Engineer: The target is a DUF551 domain-containing protein from Lachnospiraceae.

Target sequence: MNVLEKILEEMLNYERVVKTDEDLEWNRAMYRCSEIIRSHMVEKEKVSSAEIISRNIDGKPYYEIKYKKVGEDYYTVGYSSYTLDYVVNWLNECFEFCGEAKVSIGYGKDTNVPSNEGWISVEERLPEDERMVLVTCQTKKGIRSTNRAYYDGAFWHGSGSMSSVTAWQPLPDPYKPK

Starting minibinder sequence: MSEEEKEKEEEIEKKIEEFFKKYFGKPNERLIEKFLEVFRESGYETAQEILEAFEEVFEEYKKEMKEK

Predicted complex (target, then binder):
Amino acid sequence: MNVLEKILEEMLNYERVVKTDEDLEWNRAMYRCSEIIRSHMVEKEKVSSAEIISRNIDGKPYYEIKYKKVGEDYYTVGYSSYTLDYVVNWLNECFEFCGEAKVSIGYGKDTNVPSNEGWISVEERLPEDERMVLVTCQTKKGIRSTNRAYYDGAFWHGSGSMSSVTAWQPLPDPYKPK
Amino acid sequence: MSEEEKEKEEEIEKKIEEFFKKYFGKPNERLIEKFLEVFRESGYETAQEILEAFEEVFEEYKKEMKEK
Repeated sequence: MNVLEKILEEMLNYERVVKTDEDLEWNRAMYRCSEIIRSHMVEKEKVSSAEIISRNIDGKPYYEIKYKKVGEDYYTVGYSSYTLDYVVNWLNECFEFCGEAKVSIGYGKDTNVPSNEGWISVEERLPEDERMVLVTCQTKKGIRSTNRAYYDGAFWHGSGSMSSVTAWQPLPDPYKPK
Repeated sequence: MSEEEKEKEEEIEKKIEEFFKKYFGKPNERLIEKFLEVFRESGYETAQEILEAFEEVFEEYKKEMKEK
């Protein structure tokens, strides 16, 4: 039995019987650590799809991976974090995508709580077609702007040097004169 | 094992001990030894990456408990 398997076995001794919210969060932390160990095992798992789910927890996005191994009909919950980059890095380091596998970013039910009425975060879901939509773009320095763009299933297409798209919504109906 | 490698092993051992003391309440000798085996088998960078990822998980846990 390799050292990583020995670590996984010892970590089972630290699961708590859930009696409080603290116990639940402790067990969630232990589960996430177990997934980190599994990600460093010698062979990468082969997956046919993966999805990053964003949940809004007290006004902050929390990201969780769901993935589907080749040959399985169900999704498995993977790594989670408040930091999207950590989740993306874990996905890229742990899995080998096979065939026509795709990675997408989607959202859970809680992402609809914030005050951004009408906006759909790209972490919640992406457009289903190539219709022109209104987008929010954000620079690396955090400057936000709006623009028009469409999503072709892999890339956003818009005008000029468009920064990263963070959210979208359908364009409003044209103004109707009186 | 070179003198530089011995120094790195001692450094990572201290970090592992501090991690378990901070988040688990006391050092766990069995887990500490298993982490040192990762250092010896896979090198400093792999052991450091795992420990740093664990620290991120438990810092998020502490943040969650602090906000409640």

Analyst: All the structures and binding outcomes here are computational estimates, and none has been measured.

Engineer: The first candidate changes the binder's Phe35 to Val and Lys68 to Asn. Would you expect it to bind less well than the starting design, our template?

Analyst: Yes, it is predicted to bind far less well. In the template, Phe35 in the binder's second helix rests against the target's Ile7, while Lys68 at the tail only grazes the target's Glu25. The candidate has no reliable docked arrangement. Shrinking a hydrophobic contact seems the likelier cause, but the two replacements can't be separated.

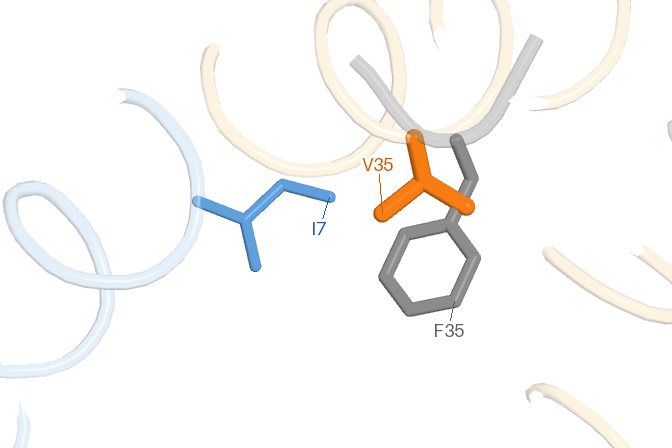
Phe35 to Val laid onto the template's pose near the target's Ile7, with the old side chain gray, the new one orange and target residues blue. Here and below, any dashes link polar atoms that lie close in one sampled model; the text follows the consensus of the predictions, so the two can differ.

Engineer: Does Glu56 to Tyr help, hurt or make no difference?

Analyst: It is predicted to hurt. Glu56, in the binder's third helix, has no lasting contact with the target. The tyrosine brushes the target's Tyr14, but with the binder sitting in a different pose. That faint contact doesn't explain the decline, and we keep the template.

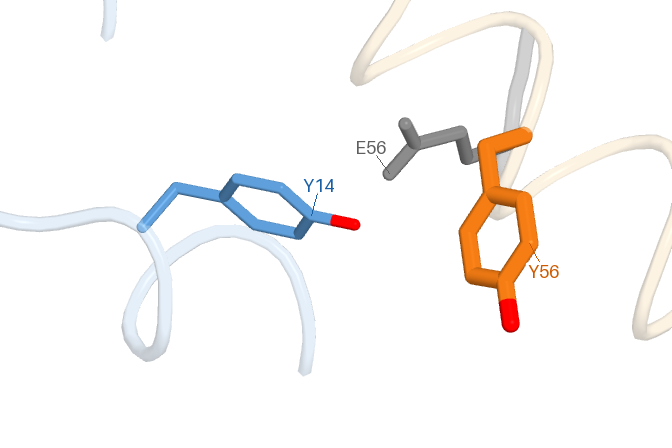
Glu56 to Tyr near the target's Tyr14, with the old binder laid onto the new pose.

Engineer: With Ile50 to Val and Tyr61 to Phe together, does the binder become less sticky?

Analyst: Yes, much less sticky in the prediction, with no dependable pose. Both positions are in the binder's third helix. Ile50 lies against the target's His40, and Tyr61 hydrogen-bonds to the target's Glu22 while leaning on its Glu25 and Trp26. Valine is a carbon shorter and phenylalanine lacks the hydroxyl, so either trim could be responsible.

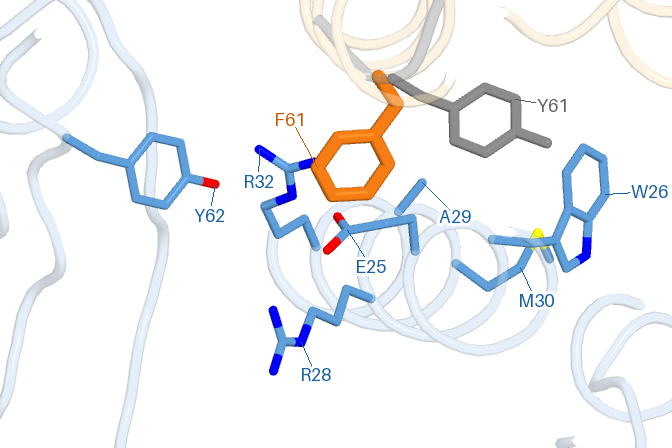
Tyr61 to Phe laid onto the template's pose, among target residues including Glu25, Trp26 and Ala29.

Engineer: Would a candidate with Val57 to Tyr be predicted to bind less well than the template?

Analyst: Yes, it is expected to bind far less well. Val57, also in the third helix, nestles against the target's Ala29, Arg32 and Cys33. With tyrosine there, no convincing complex emerges. I infer that the space suits a compact side chain and can't take a large ring.

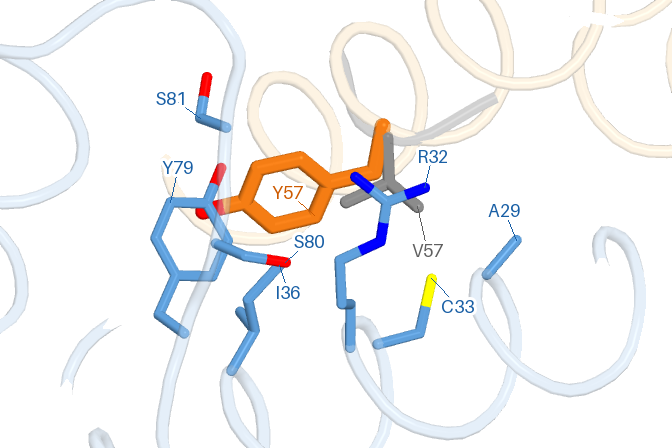
Val57 to Tyr laid onto the template's pose, with target residues including Ala29, Arg32, Cys33 and Ile36.

Engineer: What is the expected outcome of Phe58 to Met, next door?

Analyst: Probably diminished binding, as modelled. The binder's Phe58 covers the target's Trp26, Ala29 and Cys33. Methionine keeps Trp26 and reaches the target's Met30, but lets go of Ala29 and Cys33. It is still hydrophobic, yet a thin, flexible chain may fill this patch less well than a broad ring.

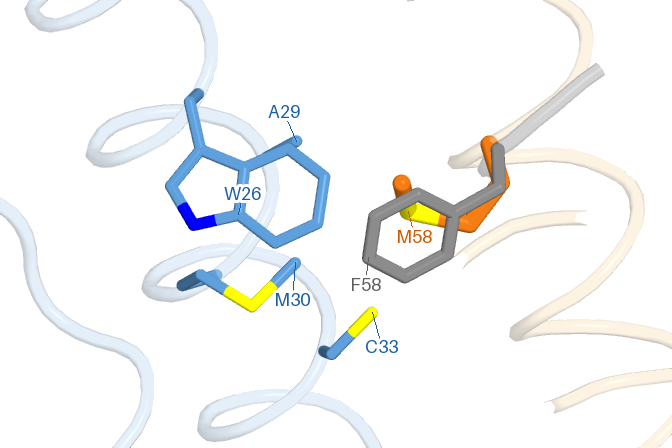
Phe58 to Met beside the target's Trp26, Ala29, Met30 and Cys33.

Engineer: Is the predicted effect of Tyr61 to His on affinity positive, negative or null?

Analyst: Strongly negative, as computed, and the binder finds no trustworthy placement. Histidine can form hydrogen bonds, but it is shorter than tyrosine and may neither reach the target's Glu22 nor cover its Trp26 as well. The earlier phenylalanine result also fits a need for both ring and hydroxyl, though that candidate had a second replacement.

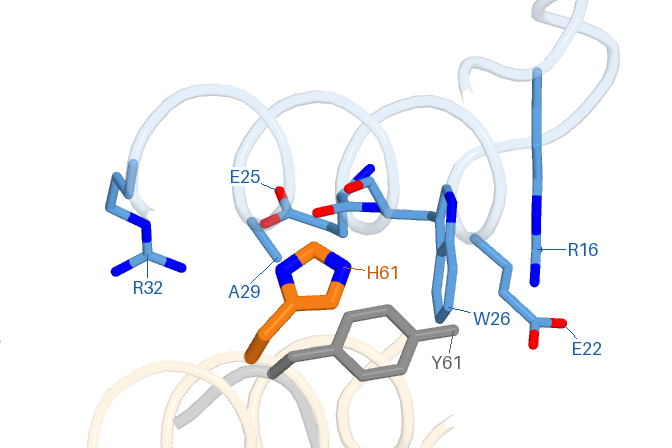
Tyr61 to His laid onto the template's pose, with target residues including Glu22, Glu25 and Trp26.

Engineer: Is Val38 to Leu combined with Thr46 to Glu predicted to bind less well than the template?

Analyst: No, it is predicted to bind better. In the binder's second helix, Val38 meets only the target's Val3, whereas leucine extends to Leu4 and Ile7 as well. In the third helix, Thr46 hardly reaches the target's His40, and glutamate hydrogen-bonds to it. Elsewhere, the binder's Glu37 gains a salt bridge to the target's Lys6 and Tyr61 settles against the target's Glu22, while the binder's Leu31 loses the target's Ile7.

Both longer side chains plausibly close gaps, so neither gets sole credit. This candidate becomes the template.

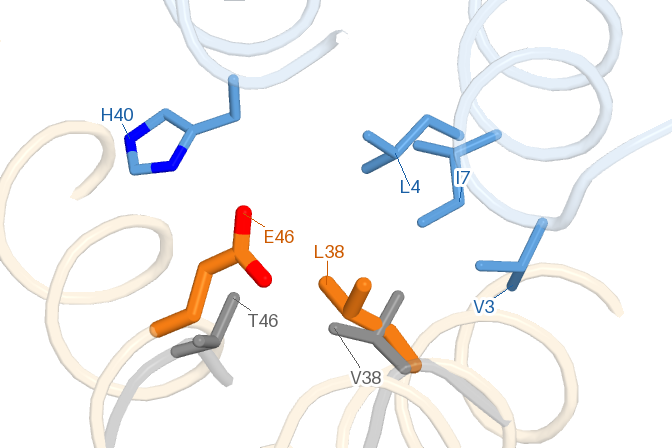
Val38 to Leu and Thr46 to Glu with the target's Val3, Leu4, Ile7 and His40, the old binder laid onto the new pose.

Engineer: How do you rate Val57 to Phe: helpful, harmful or neutral?

Analyst: Very harmful, by prediction. Valine's fit against the target's Ala29, Arg32 and Cys33 gives way to a complex that can't be modelled with confidence. Phenylalanine fares like tyrosine without having its hydroxyl, which points to bulk as the problem.

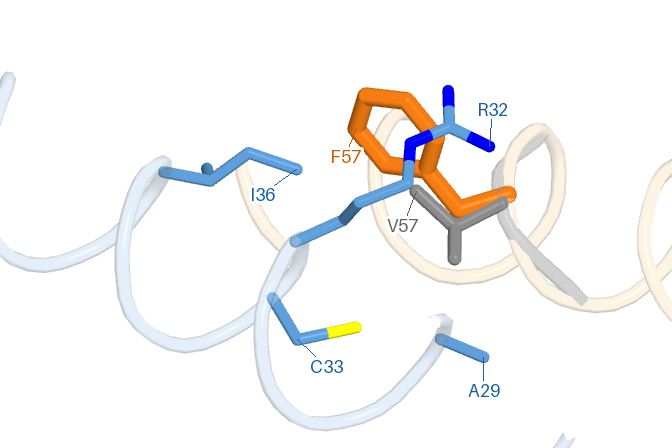
Val57 to Phe laid onto the template's pose, beside the target's Ala29, Arg32, Cys33 and Ile36.

Engineer: Does Lys34 to Leu make the binder less sticky?

Analyst: No, it is predicted to become stickier. Lysine and leucine at this second-helix position touch the same target residues, Lys6 and Ile7, so the explanation probably lies in their chemistry. Leucine offers a branched hydrophobic surface to Ile7 and the hydrocarbon stem of Lys6, and it removes a positive charge next to that lysine. We carry Leu34 into the template.

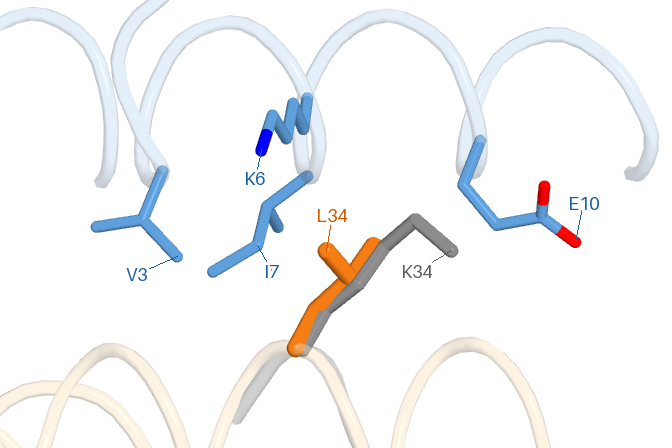
Lys34 to Leu near the target's Val3, Lys6, Ile7 and Glu10, with the old binder laid onto the new pose.

Engineer: Would Leu34 to Glu then be expected to bind less well than that template?

Analyst: Yes, far less well in the modelling. Glutamate still lies against the target's Lys6 and Ile7, but the pose shifts and the binder's Ile50 loses contact with the target's Ile37. An opposite charge near Lys6 apparently doesn't make up for placing a carboxylate by Ile7 and near the target's Glu10. Leucine beats both charged residues, suggesting that hydrophobicity is what counts, and it stays.

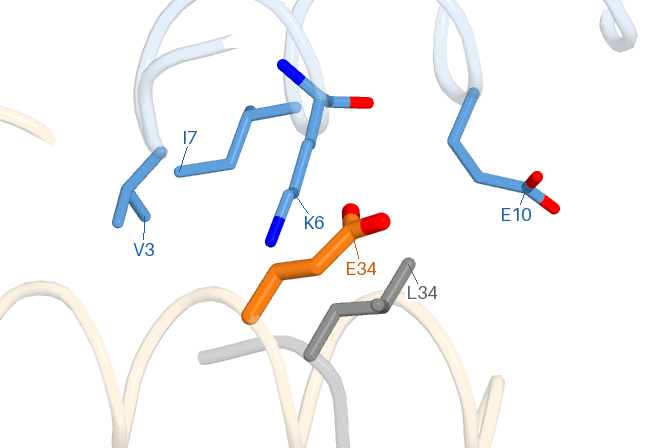
Leu34 to Glu beside the target's Val3, Lys6, Ile7 and Glu10.

Engineer: What binding outcome is expected for Leu31 to Met?

Analyst: Probably improved binding, going by the prediction. In the current template, Leu31 in the binder's second helix touches just the target's Glu10. Methionine keeps that contact and adds the target's Ile7 and Met11, while the binder's Phe20 comes to rest on the target's Tyr14. The longer, unbranched chain seems to reach hydrophobic surface that leucine misses. Met31 joins the template.

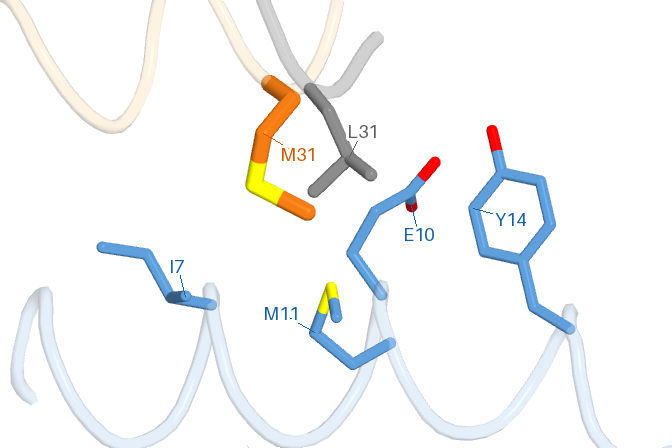
Leu31 to Met among the target's Ile7, Glu10, Met11 and Tyr14.

Engineer: And Ile50 to Thr: a positive, negative or null effect on predicted affinity?

Analyst: The computed effect is negative. The binder's Ile50 sits against the target's Ile37 and His40. Threonine makes a hydrogen bond to His40 but gives up that packing, and the bond apparently doesn't repay the lost hydrophobic contact. Ile50 remains.

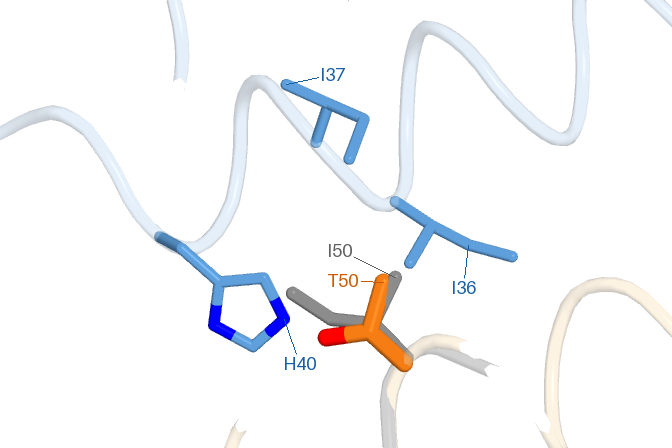
Ile50 to Thr near the target's Ile36, Ile37 and His40, with the old binder laid onto the new pose.

Engineer: Is a candidate with Asn28 to Ser plus Phe58 to Glu expected to bind less well than the template?

Analyst: Yes, its predicted binding is much weaker. Asn28, in the loop before the binder's second helix, hydrogen-bonds to the target's Glu10 and Tyr14. Serine keeps both links, the latter through a backbone bond. Glu58, though, makes no stable contact where phenylalanine covers the target's Trp26, Ala29 and Cys33.

Other contacts rearrange: the binder's Phe24, Met31 and Leu34 pick up the target's Cys33, Tyr14 and Glu10 respectively, and its Phe20 leaves Tyr14. Losing the ring is the likelier cause, given the methionine result at 58, but serine can't be cleared.

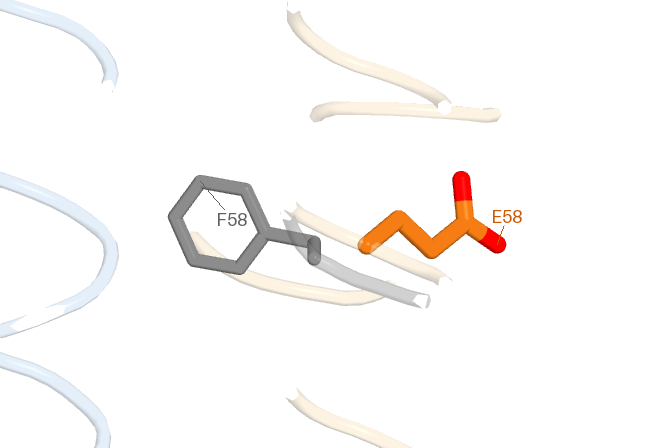
Phe58 to Glu with the old binder laid onto the new pose and no target residue close enough to draw.

Engineer: Do Tyr23 to Phe and Gln48 to Leu together help, hurt or come out neutral?

Analyst: About neutral, according to the prediction. Position 23, in the binder's first helix, only skims the target's Trp26 with either ring. Position 48, in the third helix, stays out of steady contact. Extra hydrophobicity seems to offer little without a surface to meet, so the template is unchanged.

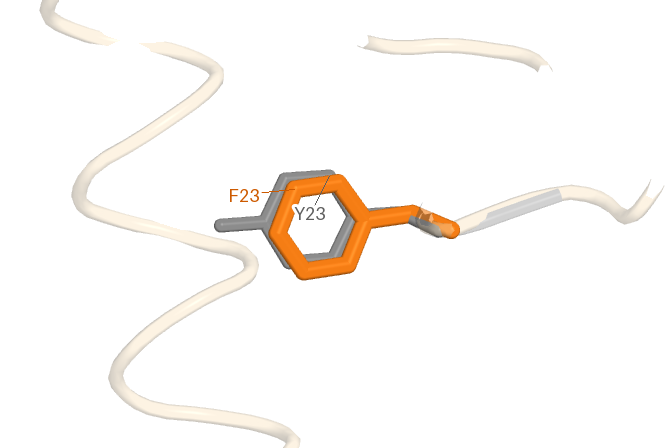
Tyr23 to Phe, with no target residue close enough to draw.

Engineer: With Glu55 to Thr, does the binder become less sticky?

Analyst: No, it is predicted to be about equally sticky. Neither side chain at this third-helix position engages the target consistently, which probably explains why removing the charge matters so little. Glu55 stays.

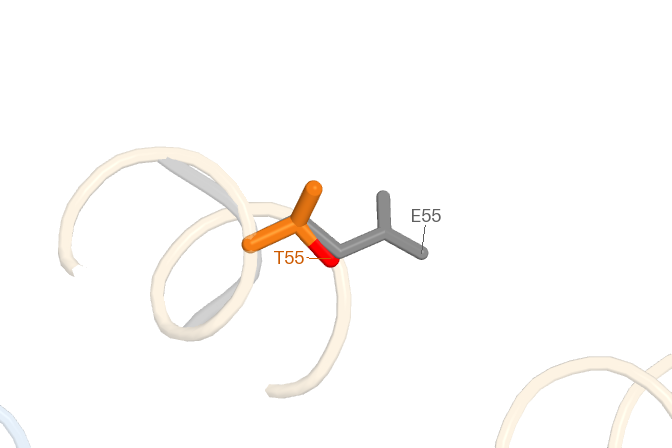
Glu55 to Thr, with no target residue near enough to be shown.

Engineer: Which design is best overall?

Analyst: The one carrying Leu31 to Met, Lys34 to Leu, Val38 to Leu and Thr46 to Glu. It is predicted to bind far better than the starting design, with a confidently modelled interface.

Final sequence: MSEEEKEKEEEIEKKIEEFFKKYFGKPNERMIELFLELFRESGYEEAQEILEAFEEVFEEYKKEMKEK

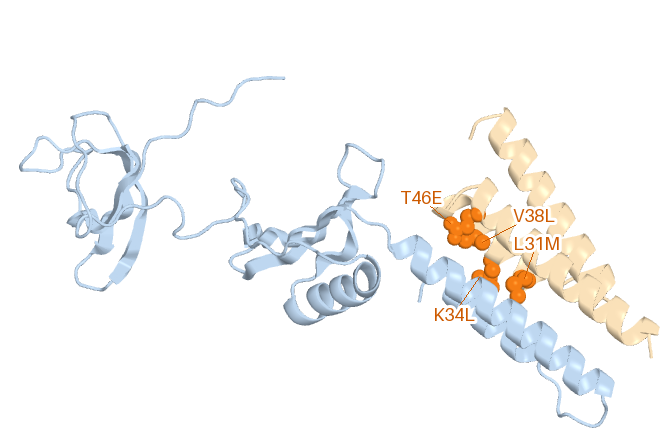
The whole final complex, with the target pale blue, the binder pale orange and the side chains that differ from the start as orange spheres.

Engineer: What does this target want from a binder?

Analyst: The predictions favor hydrophobic side chains sized to fit its helices. On the binder's second helix, that means Met31, Leu34, Phe35 and Leu38 along the target's stretch from Val3 to Met11. On the third, it means hydrophobic Ile50 at the target's Ile37, compact Val57 at its Ala29 and Cys33, and aromatic Phe58 and Tyr61 at its Trp26. The binder's Phe20, Phe24 and Phe54 also contribute contacts, though no candidate tests them.

Polar partners complete the modelled interface: the binder's Asn28 with the target's Glu10 and Tyr14, Glu37 with Lys6, Glu46 with His40, Glu60 with Arg32, and Tyr61 with Glu22.

The predictions argue against rings at binder position 57, charge at 34, giving up the ring at 58 or the tyrosine at 61, and trading the packing at 50 for a hydrogen bond.